# Shaping a minibinder for a Shimia DUF1127 protein

The target was a DUF1127 domain-containing protein from an unclassified Shimia bacterium, and the sequence used may represent just one domain of it. Its binding site was a largely helical surface on which leucines lay among acidic side chains.

Target sequence: MAYAANSAPVAAPKASGFSAFIANLAERLRQYRVYRETYNELSALSDRELNDLGLSRSMIRRLAIEASQDA

Starting minibinder, 80 residues long: PRPPVLRRAKRLRREVSGPVREAVDEVISAAEAGDRGEIEEAHRRAKRLQRELAADPGTPEEEIASARLVVLMLLVLLYA

Co-folded model of the target and the binder:
């Protein structure tokens, strides 16, 4: 039926378009992984250790976002 | 972020030796005058060191924790 033909390859047939889509998805997953790793590492520090580094717990999310976007 | 990291790194330096102390000296140098590229290189070296120490079953947990703290200090210098 025409529906099946229209929906068949969500992976677009143009190699450059599909490759760009996959590369974009992979980059977003990498950024998310950097965010999660950074957030978890900073969150595991005690209040004393955060203060020793000049940080408060309220800064952890922003730092993790910065690391994910810059890395 | 450099002054608190510098003070903490100097404190850690007195508690460690060997390759971890060398990594702490890199944090101190980075905090005092490192450009971003130098800090990024130190961060990569510190992560490699931390992984090597964690993989060695003979490494005391305290030394592994110190290496992880070095990695976090460099992360703070990069993104704070």

Every structure and outcome here was computed, and none was measured in an experiment.

The binder initially faced the target with helices 1, 3 and 4, spanning a surface from target E41, past the loop at target G54 and L55, to target D70. All mutations were in the binder. Each mutant was built from, and compared with, the best design so far, called the working design.

## The target's loop and the surface around its D70

P4Q+L75I was predicted to boost binding. In helix 1, the new glutamine lay against target L53 and G54, as proline had. In helix 4, isoleucine settled against target T38, which leucine had only grazed. Its branch near the backbone may have suited that spot, though either mutation could have supplied the gain. Both entered the working design.

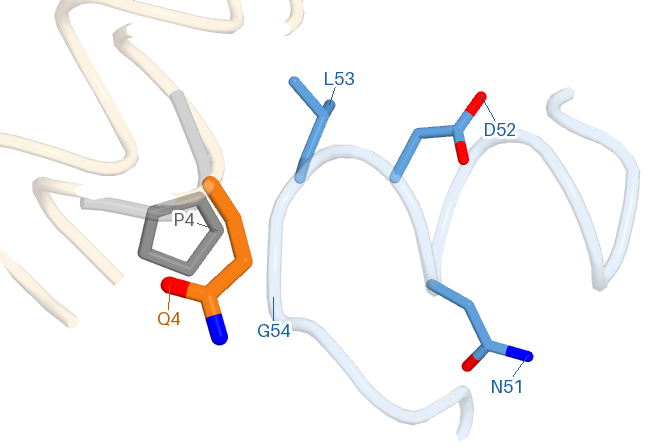
P4Q beside target D52, L53 and G54, with the old side chain in gray, the new one in orange and target residues in blue. Only one of the repeated predictions is pictured each time, with dashes for its possible hydrogen bonds; a bond that most other predictions lack is treated as absent in the text.

I39Y+A54E+I75L+Y79F left predicted binding about the same and was not kept. Binder positions 39 and 54 had no lasting target contact, while position 75 shifted from target T38 to A67. Binder F79 retained tyrosine's packing against target E66 and D70, though not A67, suggesting that the ring could serve without its hydroxyl. Elsewhere, binder P1 gained contact with target G54, but binder R36 lost its salt bridge to target D70 and binder L72 its packing against target E41.

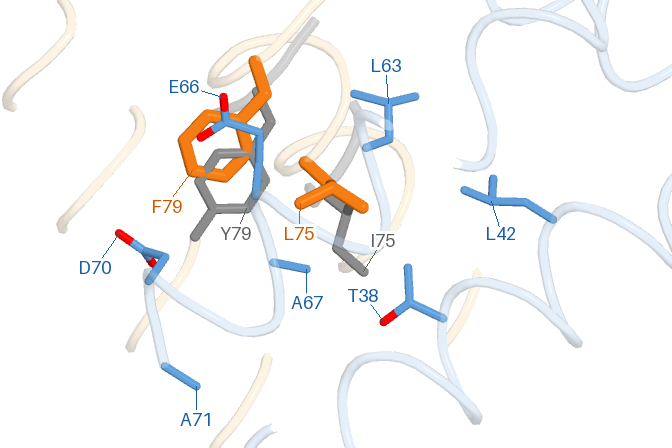
Y79F and I75L with target T38, E66, A67 and D70.

R36K+E40D+M73Q was predicted to diminish binding sharply. In helix 3, lysine did not maintain arginine's salt bridge to target D70, while aspartate kept a negative charge near that same acid. In helix 4, glutamine only brushed target L53, where methionine had packed. Uncompensated repulsion and lost hydrophobic contact may both have contributed, and the mutant was dropped.

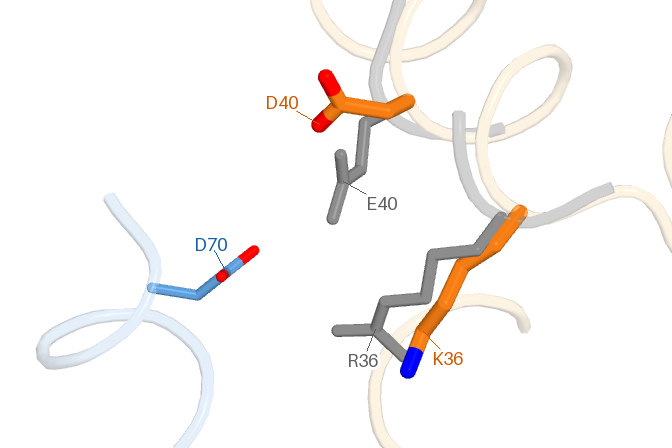
E40D and R36K near target D70.

With P1S+S29A+E40A+A80G, predicted binding held steady, so the working design stayed. Binder positions 1 and 80 still only skimmed the target, and position 29 remained off the interface. Alanine at 40 removed the like charge near target D70, but that brought no net benefit in this combination.

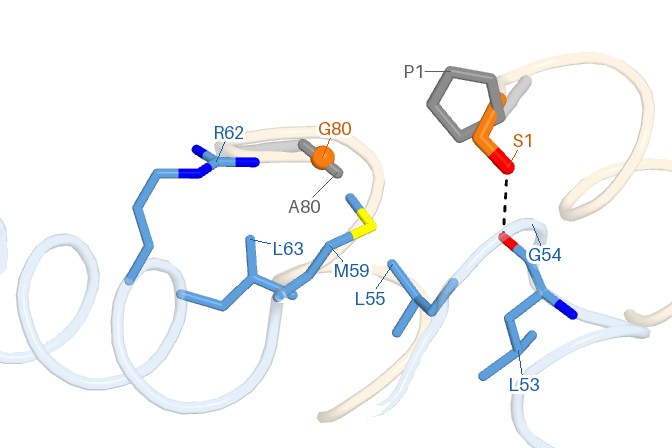
A80G and P1S with target L53, G54, R62 and L63.

## Helices 1 and 4 along the target's leucines

A steep fall in predicted binding followed P1F+L69V+L72Q. Binder L72 had rested against target E41, L42 and L45, whereas binder P1 and L69 had made only glancing contacts. The mutant could not be placed reliably on the target, so its new contacts were unknown. A polar amide facing the target's leucines was a plausible cause.

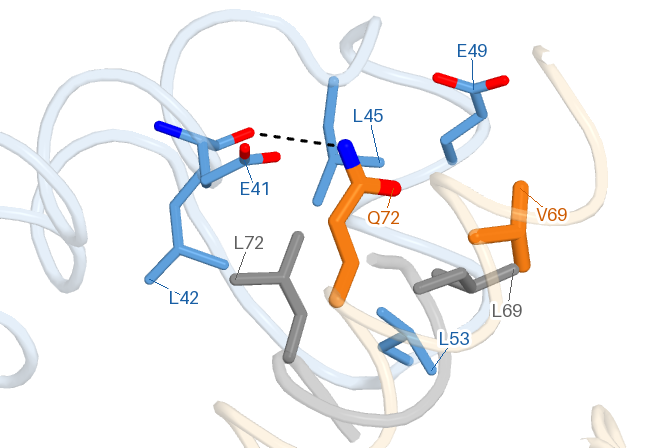
L72Q and L69V with target E41, L42, L45, E49 and L53.

V5N+K47I+L72H was also predicted to diminish binding greatly, leaving no dependable model of the complex. Binder V5 had lightly touched target D52 and L53, and binder K47 had grazed target A71. The more substantial contact at stake was again that of binder L72, where a flat, polar histidine may have been a poor substitute.

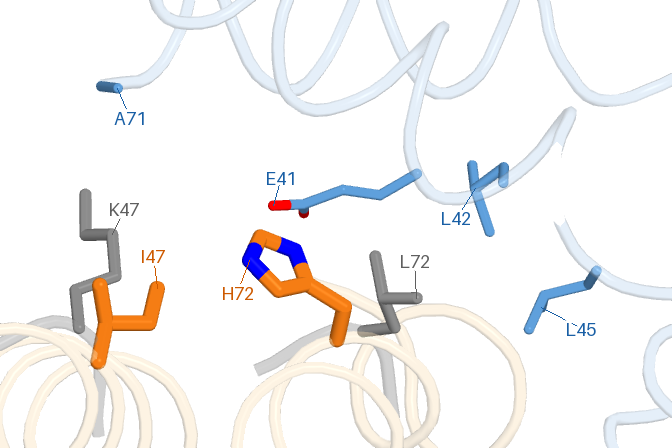
L72H and K47I laid onto the working design's pose, with target E41, L42, L45 and A71.

For P1I+Q4R+R11L+A80L, modelled binding dropped far below that of the working design, and the binder's placement became uncertain. Leucine could not reproduce the salt bridge from binder R11 to target D52, and arginine at 4 introduced a charge where glutamine had met target L53 and G54. Either might have hurt, as might the larger residues at the chain ends.

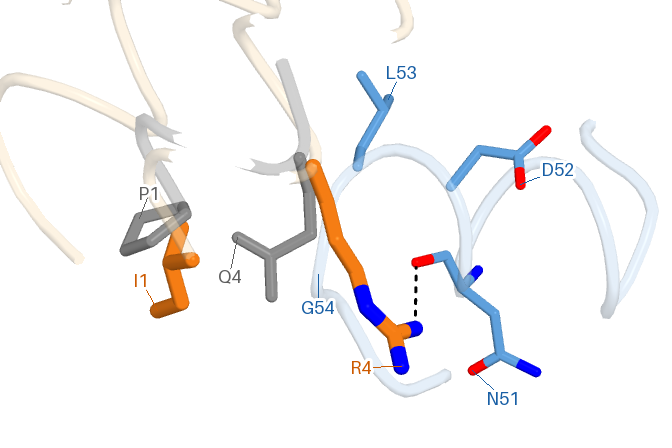
Q4R and P1I beside target N51, D52, L53 and G54.

Q4W+L72K+Y79M was predicted to diminish binding severely. No trustworthy pose emerged, but all three original residues had packed against the target. The mutant added bulk by target G54, put a charge in a position that had faced target L42 and L45, and removed the ring lying across target E66, A67 and D70. Their effects could not be separated.

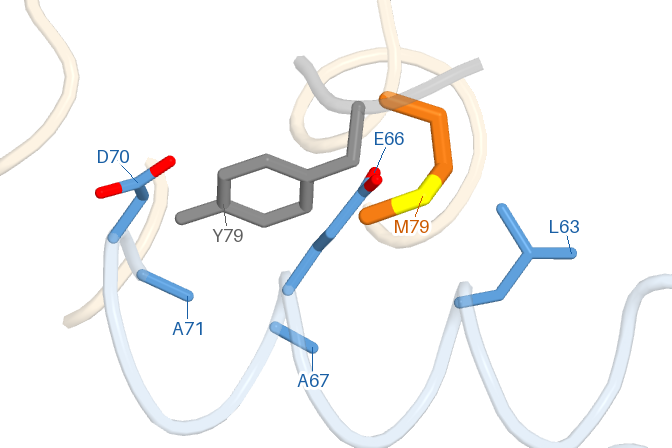
Y79M with target L63, E66, A67 and D70.

V5W+R8H+R68N+L72N likewise brought a large predicted loss of binding, with the complex left unresolved. Binder R8 and R68 had formed salt bridges with target E49 and E41, respectively, which shorter, largely neutral replacements were unlikely to preserve. Asparagine also made binder position 72 polar once more.

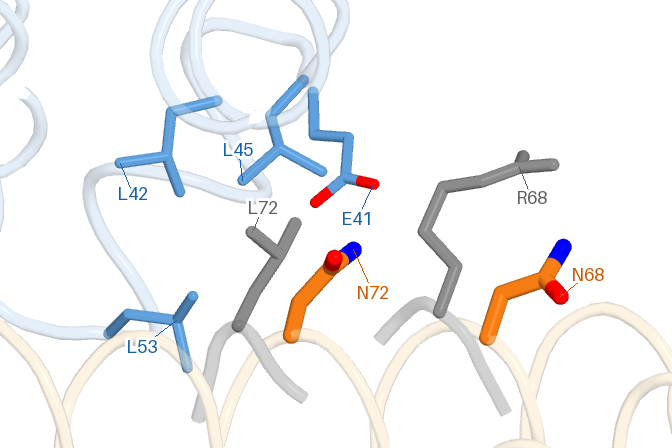
L72N and R68N with target E41, L42, L45 and L53.

R11H+Y79N+A80V was expected to diminish binding heavily, and its pose was uncertain too. Histidine probably gave up the charge pairing with target D52, while asparagine offered much less surface than tyrosine to the target helix carrying E66 and D70. None of the mutants in this section was kept.

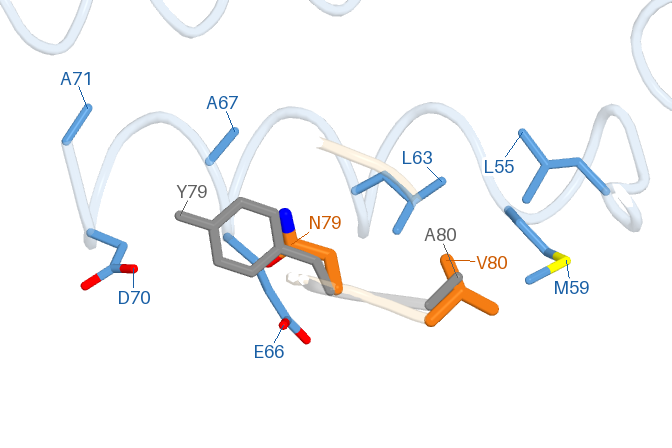
Y79N and A80V laid onto the working design's pose, with target L55, M59, L63, E66, A67 and D70.

## Helix 4 opposite target E41 and L45

R68H+L69F was predicted to diminish binding and was set aside. Histidine stayed against target E41 but lost arginine's salt bridge. Phenylalanine packed against target L45 and L53, where leucine had only skimmed target E49 and L53. However, binder M73 and I75 lost their packing on target L53 and T38, respectively, so the ring may have gained its contacts at their expense.

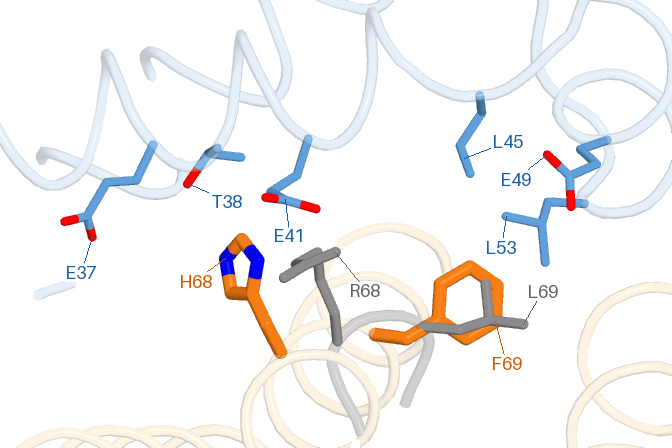
L69F and R68H with target T38, E41, L45, E49 and L53.

Predicted binding was greatly diminished by V5I+R36K+R68Q+L69W, which was also discarded. Binder I5 gained packing against target L53, and binder W69 against target L45, E49 and L53. Yet the salt bridges from binder positions 36 and 68 disappeared, binder R8 lost its packing on target L53, and binder L72 lost its hold on target E41 and L45. Tryptophan may have crowded its neighbours.

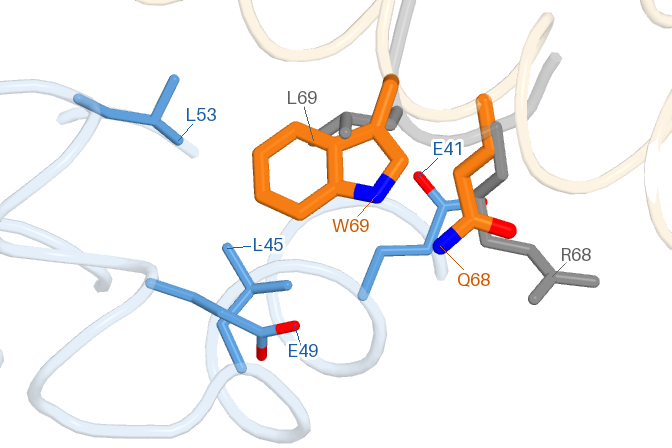
L69W and R68Q with target E41, L45, E49 and L53.

## The binder's outer surface and the target's acidic rim

P3E+E26D+A54E+A80G was predicted to boost binding, and all four mutations were carried forward. The contacts did not explain the gain. Binder positions 3, 26 and 54 had no stable target contact before or after. The terminal residue shifted its light touch from target L55, M59 and L63 to target R62 and L63, and binder M73 even lost its packing on target L53.

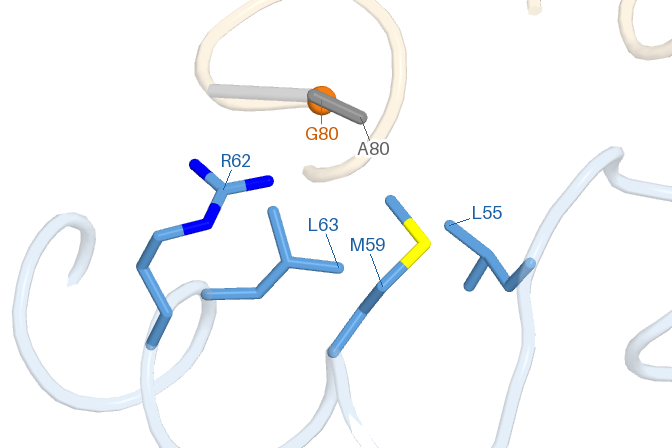
A80G near target L55, M59, R62 and L63.

R8M+R36M+R68G strongly diminished predicted binding, gave no reliable pose and was rejected. Binder R8 and R36 had paired with target E49 and D70, while binder R68 by now only grazed target E41. Removing three positive charges from a face that met an acidic site probably cost electrostatic attraction.

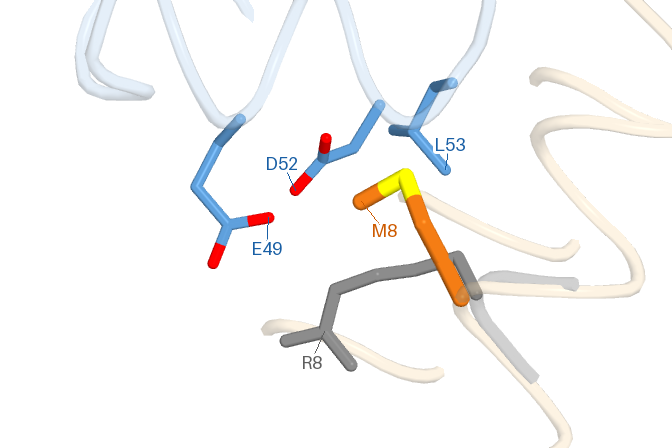
R8M laid onto the working design's pose, with target E49, D52 and L53.

R7E+R68Q+V71G gave a predicted boost to binding and became the working design. Glutamine packed against target E41, while binder positions 7 and 71 remained without steady contacts. In helix 3, binder K47 gained salt bridges to target E37 and E41, and binder Q50 a hydrogen bond to target E41. Smaller residues at 68 and 71 may have let that helix approach, although no mutation was tested alone. Meanwhile, binder Q4 lost its packing on target L53, and binder I75 on target T38.

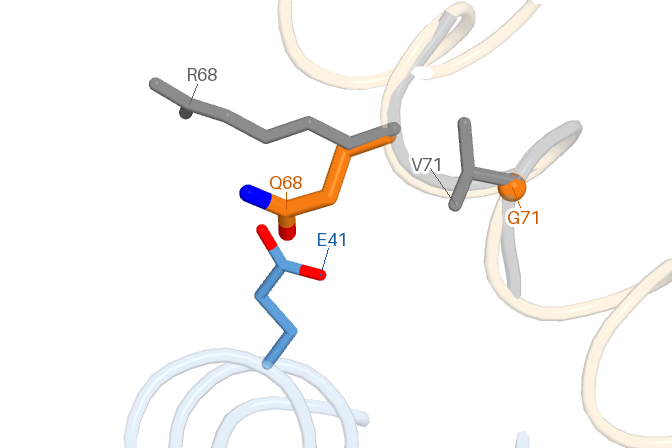
R68Q and V71G near target E41.

R11L+R36E+L69F+I75M was predicted to diminish binding drastically and was not retained. Without a credible pose, only the old contacts offered clues. The mutant removed the arginines paired with target D52 and D70, replacing the latter's partner with a potentially repulsive acid. It also enlarged binder L69, which had lain against target E49, and replaced the lightly engaged binder I75.

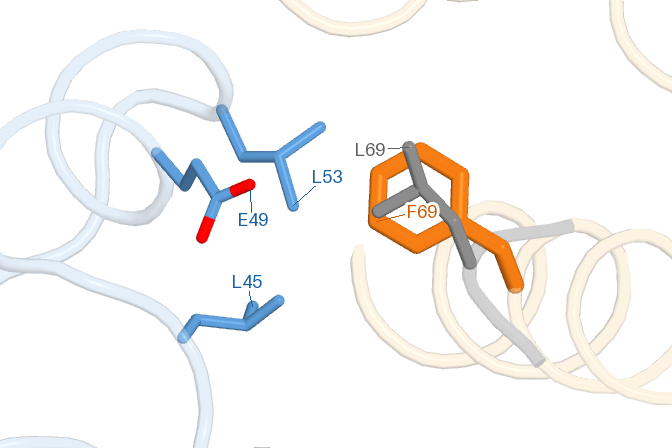
L69F with target L45, E49 and L53.

With Q4R+M73F+Y79A, predicted binding fell steeply, and the working design stood. Binder Y79 had packed along target E66, A67 and D70, with a hydrogen bond to target D70 and a backbone hydrogen bond with target R62. Alanine could supply little of that surface. The other mutations may have disturbed packing at target G54 and L53, but the pose was too uncertain to tell.

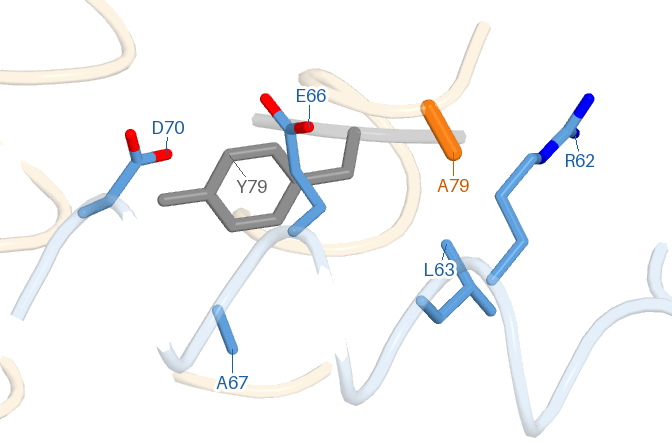
Y79A with target R62, E66, A67 and D70.

## What this target wants from a binder

The best design combined P3E+P4Q+R7E+E26D+A54E+R68Q+V71G+L75I+A80G, which together were predicted to boost binding greatly over the start.

Final sequence: PREQVLERAKRLRREVSGPVREAVDDVISAAEAGDRGEIEEAHRRAKRLQRELEADPGTPEEEIASAQLVGLMLIVLLYG

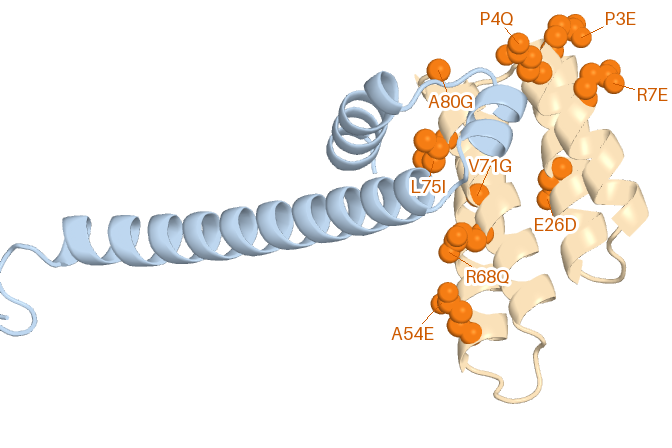
The final complex, with the target in pale blue, the binder in pale orange and side chains that differ from the start as orange spheres.

The predictions favored a hydrophobic face on helix 4. In the confidently modelled final interface, binder L72 met target E41, L42 and L45, binder M73 met target L53, and binder V76, which was never varied, met target L55. They also favored an aromatic ring at binder position 79, with tyrosine retained and phenylalanine tolerated in one combination.

Around that face, they favored positive or hydrogen-bonding partners for the target's acids: binder R8, R11 and R36 for target E49, D52 and D70, respectively, binder K47 for target E37 and E41, and binder Q50 for target E41. Neutral glutamine served at binder positions 4 and 68.

Because mutations always came in groups, the warnings remain inferences. The predictions argued against polar or charged residues at binder position 72, bulky rings at 69, nonaromatic residues at 79, and replacing either the methionine at 73 or the arginines at 8, 11 and 36.